User: One glutamate stands out on the Archease domain-containing protein from Deferribacter: it sits between two isoleucines, in a loop with more acids close by. Here are the target and the antibody Fv that starts out against it.
Target: MEKKFEIVDTTADVGLKVYGKDREEFIKNLLESFYYLCFDKKIENIEDIADKKGYLIEDFDVFVYELLKDLIFYLYAKRVIFRLVELVNSKAVFSLFKSNEDIEIEIKAITKHNFYVLEKDNLIEGNFIFDV
Starting Fv, HC then LC: VH: EVKLVESGGDLVKPGGSLKLSCAASGFPIFTRDMSWVRQTPDKRLEWVATIKLGSGRIYYPDSVKGRFTISRDNAKNTLYLQMSSLKSEDTAMYYCARISTVRGGAIKYWGQGTTVTVSS VL: DIELTQSPSSLTVTAGEKVTMSCKSSQSLFDSSKGKDRLTWYQQKPGQPPKLLIYWASTRHSGVPDRFTGSGSGRDFTLTISSVQAEDLAVYYCQNYHNNRVTFGAGTKLELK

Predicted starting complex, target first:
């Protein structure tokens, strides 16, 4: 049984707890959960803008934090969403798509409050709290 | 596939109590501002209560403050309205509503409603 | 507290006619942080819950026919139906959201001959 994510109730804002058996699955579940929170649905049939964004991964938790910052910026400033293309060694590459779907919540920032990404025993768990 | 389904409407006597439920599907209920809005027999719409996303700050109009309590059960994905000290003017169709702050406070999703009748 | 006054209370018109209805607020509905007015219009057909038509005073909700136009600013707002159709038989409500409080107008009932 593998839980992809859960949206968590926090005292101040809204959060996500995300799971994966490895980094690739974790990143895919992170994207799915973030966009589910924003759109109330899984985003499909979107316009490919033939653009990509790459990351060199040194510390995985630092990468995840920077990725979340970019997800928020690209969605709200540009209406652009990410899909993972590949994760090979220490490089993650995402394709970028334009979305015209209705956004259902305004997410202002990823916070550092209780932020973590824990990797152990073939389980990755991340905890993320957003300012809304 | 967002859906809101109310239940618990009934005939009650003045001074009585009643608890309404709204089962939400398609989204986690605590991620959105949720409200109760009623429609009286003369077709007027009246806001009754709001619970905010996250920490769940709560707002009421003066007409129901102290008599009505909005709450939610995040595990059951259900919104509630506990009504007490009911009066004849509380007779209405009660709608569960999801407030869209990105749309200036518009209500994008309404349930079908549940009827409360306060009569001796 | 904000009050919304809708006029007229009812209208009877022939299909194809242009219809205009008013919503007036006791205070400005302008939200300076968003640069828009917090005024919403709903359509409610008999036996149905209200349905979102217009938000931010003039933005049509997806799926709403372009014969529906919201306009106005500040305290004075108008819903216009450019060519009324049989399916537009409904009561139309305006609504405001201010300081976490929700206010509705009394509605304008549209009937067809």
What does the antibody do with that glutamate?

Expert: That residue is the target's Glu104, and the starting HC surrounds it with positive charge. Arg98 forms salt bridges with Glu104 and Asp40, while Arg103 and Lys108 both pair with Glu104 and Asp102. Nearby, HC Arg32 pairs with Asp40, and LC Lys34 reaches Glu106. At the other end of the site, HC Phe30 lies against the target's Ile7, Val8 and Asp9. Residues are numbered sequentially along each chain. The structures and binding outcomes discussed here are all computational estimates; none has been measured. Each variant is compared with the working design, meaning the best one so far.

User: Start with the light chain. What does Lys34Ile do, in CDR-L1?

Expert: It is predicted to destabilize the complex, so the working design stays as it is. Lys34 makes a salt bridge with the target's Glu106. Isoleucine has no charge to offer that acid, which probably explains the loss, although the variant's own contacts are not modelled with confidence.

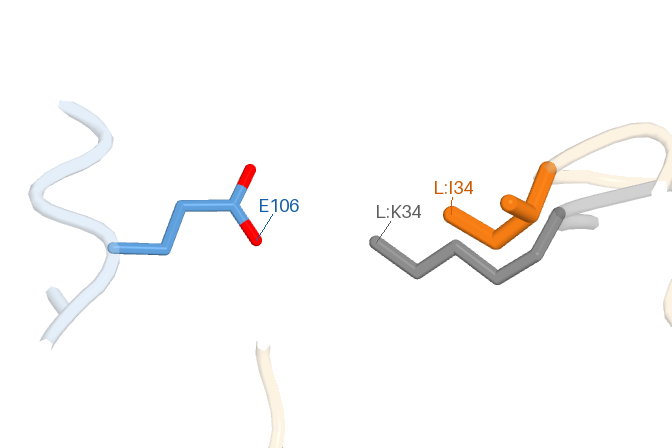
LC Lys34Ile beside the target's Glu106, with the old side chain in gray, the new one in orange and the target in blue. These views use one predicted model apiece and draw its polar contacts as dashes; only those that persist from model to model count as bonds in the text.

User: And HC Arg103Leu, in CDR-H3?

Expert: This variant is inferior by the score and is not kept. Arg103 bridges to both Asp102 and Glu104 on the target. Leucine cannot form either salt bridge, a likely reason for the drop. Where the leucine would settle is uncertain in the model.

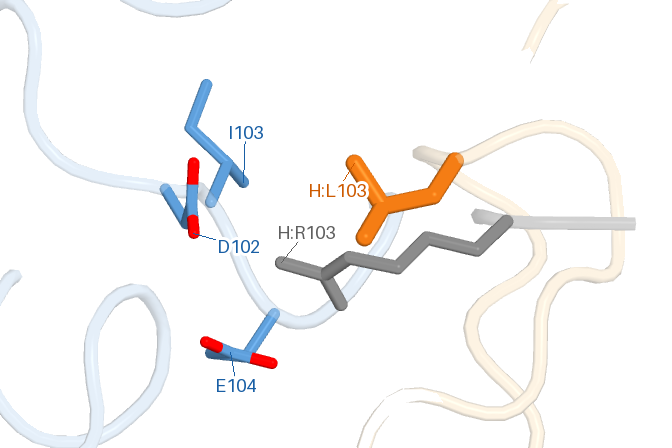
HC Arg103Leu near the target's Asp102, Ile103 and Glu104.

User: What about HC Gly26Thr, at the start of CDR-H1?

Expert: Expected affinity is essentially unchanged, and the working design keeps its glycine. The backbone of Gly26 hydrogen-bonds to the target's Tyr36. Thr26 loses that bond and only grazes Tyr36 and Asp40. The even result suggests that this one hydrogen bond carries little weight by itself.

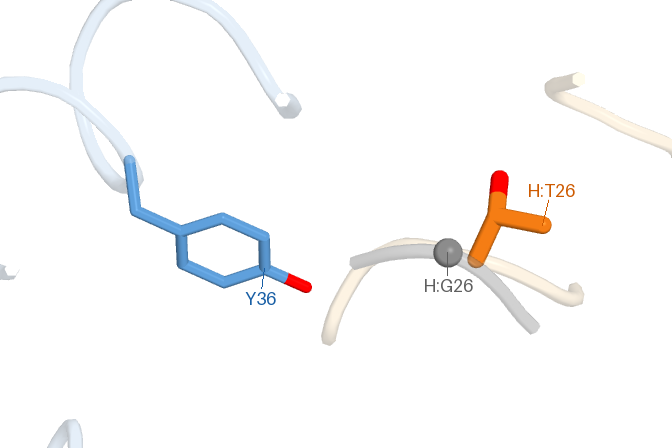
HC Gly26Thr near the target's Tyr36.

User: In CDR-H2, how does HC Ser55Ala fare?

Expert: It comes out level with the working design in the prediction, so serine stays. Ser55 rests against the target's Thr11; Ala55 touches Thr10, Thr11 and Ala12 only lightly. Elsewhere, HC Val102 gains a contact with Ile103. The serine's hydroxyl therefore seems to matter little here.

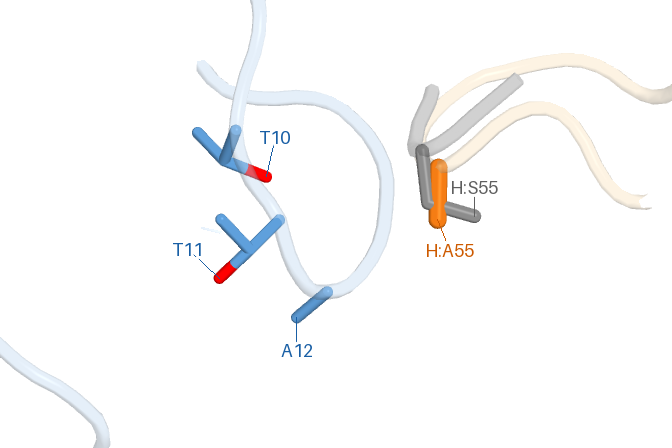
HC Ser55Ala near the target's Thr10, Thr11 and Ala12.

User: Next door, what does HC Gly54Phe do?

Expert: The mutation is expected to reduce affinity, and it is dropped. Gly54 lies close to the target's Asp9, Thr10 and Asp13 with only faint contact. A large aromatic ring may be too big for that space, but the variant has no reliable placement to confirm it.

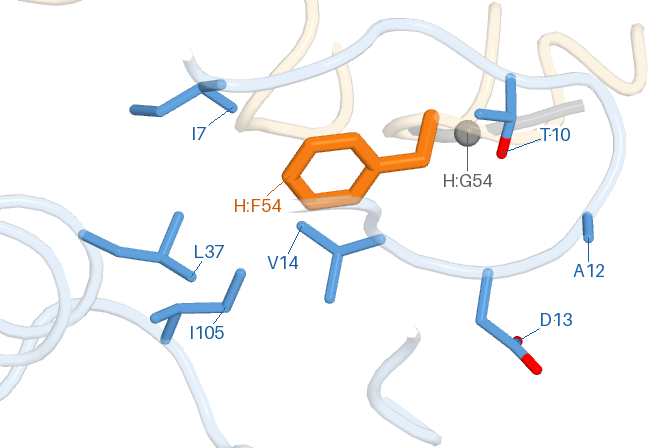
HC Gly54Phe near the target's Ile7, Thr10, Ala12, Asp13, Val14, Leu37 and Ile105.

User: Now two CDR-H1 mutations together: HC Gly26Asn and Arg32Ser.

Expert: The pair comes out behind in the prediction, so neither is carried forward. Gly26 gives its backbone hydrogen bond to Tyr36. Arg32 does more: it pairs with Asp40, hydrogen-bonds to the backbone of Leu37 and lies against Glu104 and Ile105. Serine is short and neutral, so losing Arg32 may well account for much of the damage, but the pair does not separate the two effects. The new contacts are unclear.

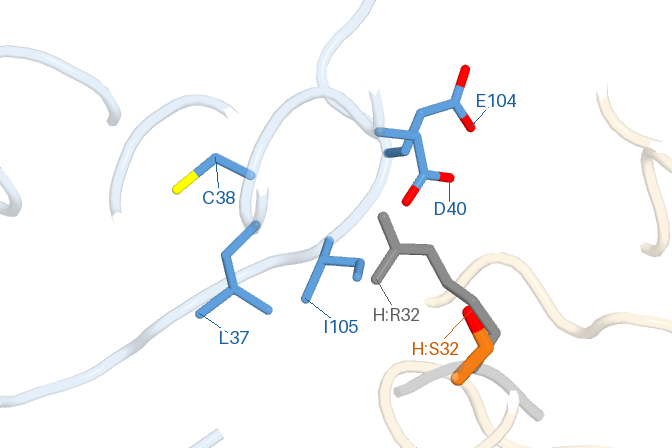
HC Arg32Ser near the target's Leu37, Cys38, Asp40, Glu104 and Ile105.

User: Another pair: HC Ser55Arg in CDR-H2 with Arg98Ile in CDR-H3.

Expert: Together they are predicted to destabilize the complex, and the working design is unchanged. Ser55 touches Thr11, whereas Arg98 holds salt bridges to Asp40 and Glu104. Isoleucine cannot replace that charge, a plausible cause, though Ser55Arg may contribute too. Neither new side chain is placed dependably.

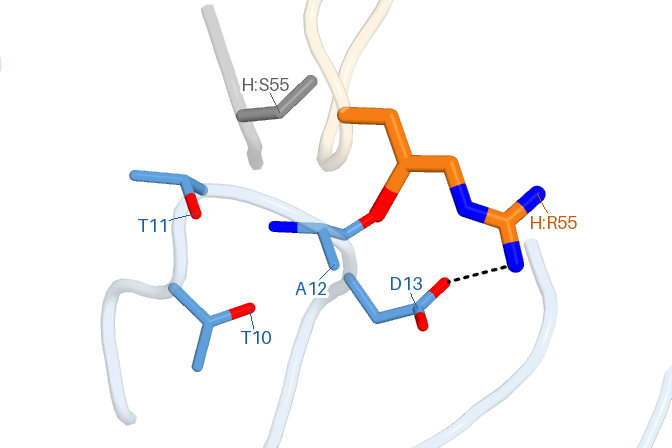
HC Ser55Arg near the target's Thr10, Thr11, Ala12 and Asp13.

User: And HC Arg103Met with Ile107Val, both in CDR-H3?

Expert: That variant is inferior by the score and is set aside. Arg103 has its salt bridges to Asp102 and Glu104, while Ile107 has no steady contact with the target. Losing the arginine's charge is the likelier problem, in line with the Arg103Leu result in this same design, but the two mutations are not tested apart. The model leaves their new contacts unresolved.

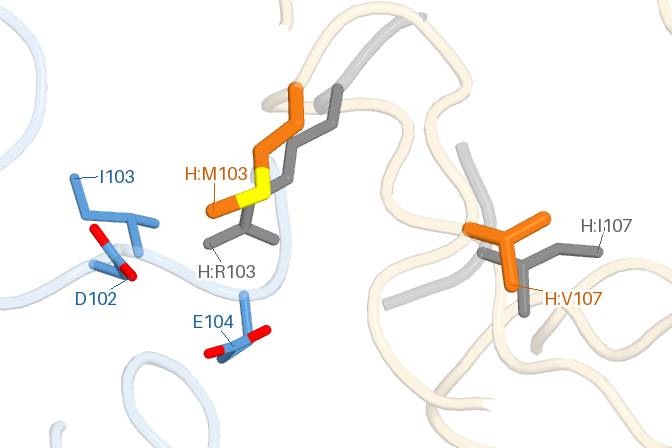
HC Arg103Met and Ile107Val near the target's Asp102, Ile103 and Glu104.

User: What happens with HC Ser55Asp in CDR-H2 plus Ser100Asn in CDR-H3?

Expert: This pair is expected to enhance affinity, and both mutations enter the working design. Residue 55 moves its contact from Thr11 to Ala12. Ser100 has no steady contact, but Asn100 hydrogen-bonds to Glu104 and to the backbone of Ile103. In exchange, Arg103 and Lys108 lose their salt bridges with Glu104. Asparagine's polar amide may be what helps, though the credit cannot be divided between the two.

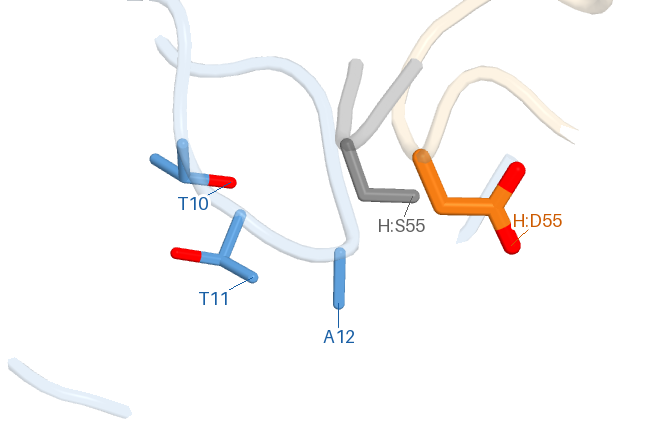
HC Ser55Asp near the target's Thr10, Thr11 and Ala12.

User: On that new working design, what does HC Gly54Ala do?

Expert: It is superior by the score, and Ala54 is carried forward. Gly54 merely skims Thr10, Thr11, Asp13 and Val14; Ala54 settles against Asp13. One added methyl group probably gives a little more contact without demanding much room.

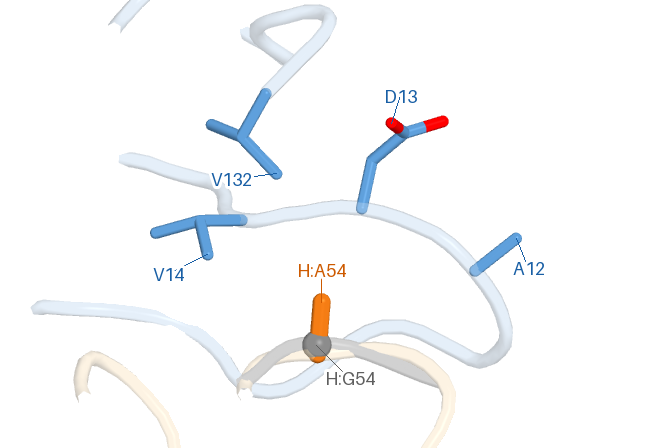
HC Gly54Ala near the target's Ala12, Asp13, Val14 and Val132.

User: Suppose HC Arg103Leu is tried again, now with Asp55, Asn100 and Ala54 in place.

Expert: This time it is predicted to stabilize the complex by a large margin, and Leu103 joins the working design. In this background Arg103 pairs only with Asp102, no longer with Glu104. Leu103 still lies against Asp102, Lys108 regains its salt bridge with Glu104 and also contacts Asp102, and LC His61 hydrogen-bonds to Asp102. A reasonable inference is that the arginine's charge is less needed once other residues serve these acids. Which earlier mutation makes the difference is not isolated.

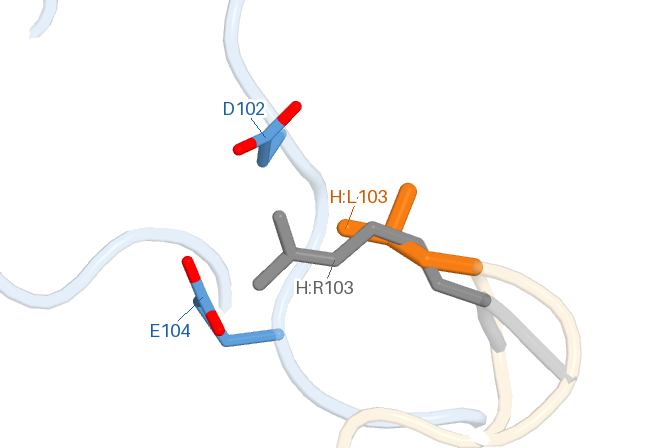
HC Arg103Leu near the target's Asp102 and Glu104.

User: What does HC Arg98Tyr do in CDR-H3?

Expert: It falls far behind in the prediction, so Arg98 stays. The arginine's salt bridges to Asp40 and Glu104 give way to a single hydrogen bond from Tyr98 to Glu104. Contacts made by HC Val2, Gly26 and Thr31 also disappear, while Phe30 gains one with Val14. Tyrosine is polar but uncharged, which probably makes it a poor substitute between two acids.

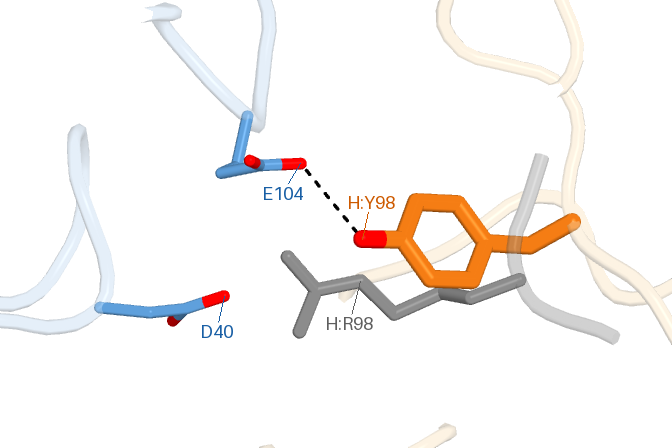
HC Arg98Tyr near the target's Asp40 and Glu104.

User: And a charge reversal in CDR-H2, HC Arg57Glu?

Expert: The prediction hardly moves, and the working design keeps Arg57. Neither the arginine nor the glutamate has a steady contact with the target, so even a swap of charge seems to go unnoticed at this position.

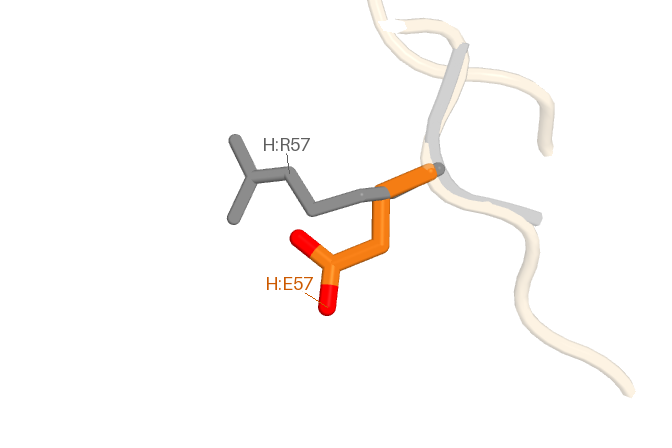
HC Arg57Glu, with no target residue close enough to be drawn.

User: How about HC Phe30Tyr in CDR-H1 together with Arg98Asn in CDR-H3?

Expert: The combination is expected to reduce affinity greatly, and neither mutation is kept. Phe30 sits against Ile7, Val8 and Asp9, and Arg98 bridges Asp40 and Glu104. Asparagine has no charge for those acids, and Arg98Tyr alone already costs a great deal, so position 98 is the stronger suspect. What Phe30Tyr adds remains unknown, as the variant's contacts are not confidently modelled.

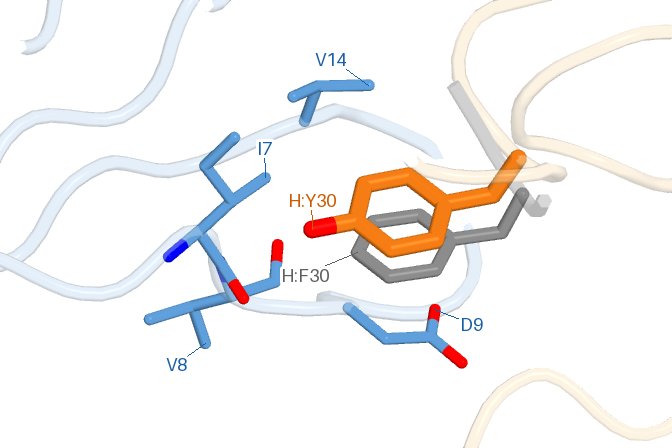
HC Phe30Tyr laid onto the earlier design's pose, near the target's Ile7, Val8, Asp9 and Val14.

User: And HC Phe27Trp in CDR-H1 with Ala54His in CDR-H2?

Expert: That variant is predicted to destabilize the complex, so Phe27 and Ala54 remain. Position 27 looks the same before and after, with slight contact to Tyr36 and Asp40. His54 leaves Asp13 for Val132, and the neighbouring Asp55 loses its contact with Ala12. Histidine's larger side chain may disturb this stretch, but the pair leaves each share open.

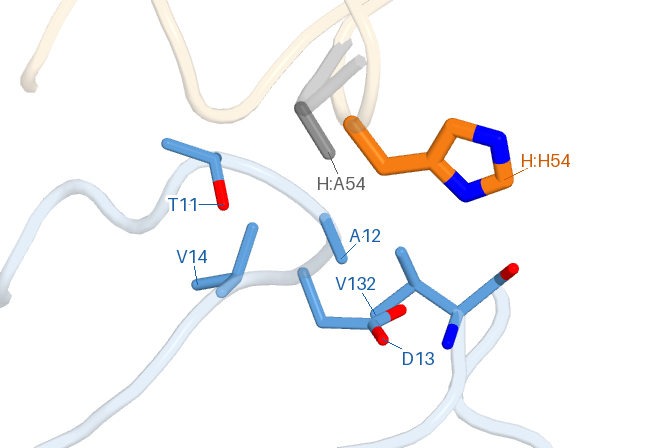
HC Ala54His near the target's Thr11, Ala12, Asp13, Val14 and Val132.

User: Where does the working design end up?

Expert: It carries four HC mutations, Gly54Ala, Ser55Asp, Ser100Asn and Arg103Leu, with the LC unchanged. It is the best of the series, far ahead of the starting Fv in the prediction.
Final Fv, HC then LC: VH: EVKLVESGGDLVKPGGSLKLSCAASGFPIFTRDMSWVRQTPDKRLEWVATIKLADGRIYYPDSVKGRFTISRDNAKNTLYLQMSSLKSEDTAMYYCARINTVLGGAIKYWGQGTTVTVSS VL: DIELTQSPSSLTVTAGEKVTMSCKSSQSLFDSSKGKDRLTWYQQKPGQPPKLLIYWASTRHSGVPDRFTGSGSGRDFTLTISSVQAEDLAVYYCQNYHNNRVTFGAGTKLELK

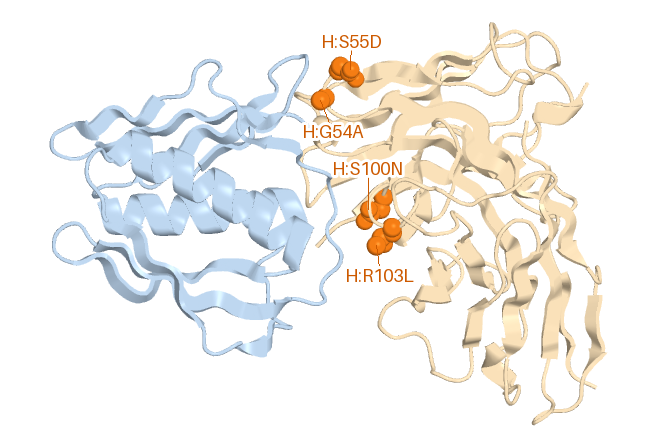
The whole final complex, with the target in pale blue, the binder in pale orange and the side chains that differ from the start as orange spheres.

User: So what does this target want from a binder?

Expert: The predictions favor positive charge placed against its acids. HC Arg98, between Asp40 and Glu104, is the clearest case: tyrosine alone is far worse, and asparagine and isoleucine both appear in losing pairs. LC Lys34 suits Glu106, and isoleucine does not replace it. HC Arg32 and Lys108 also look worth keeping, though Arg32 is tested only within a pair and Lys108 not at all.

Not every acid needs another arginine, however. At HC 103, leucine loses in the starting design but wins clearly once Asp55, Asn100 and Ala54 are present, so that choice depends on its surroundings. Asn100 offers Glu104 a polar partner, though its benefit is never separated from that of Asp55.

At HC 54, small is favored: alanine improves on glycine, phenylalanine is worse, and histidine fails in a pair. HC 55 accepts serine or alanine equally, and aspartate is part of a winning pair. Phe30 gives the target's Ile7 and Val8 a greasy, aromatic partner and is sensibly kept, although its own importance is unproven. HC 26 tolerates threonine, and HC 57 seems free to vary. The main things to avoid are neutral side chains in place of Arg98 or LC Lys34, and bulk at HC 54.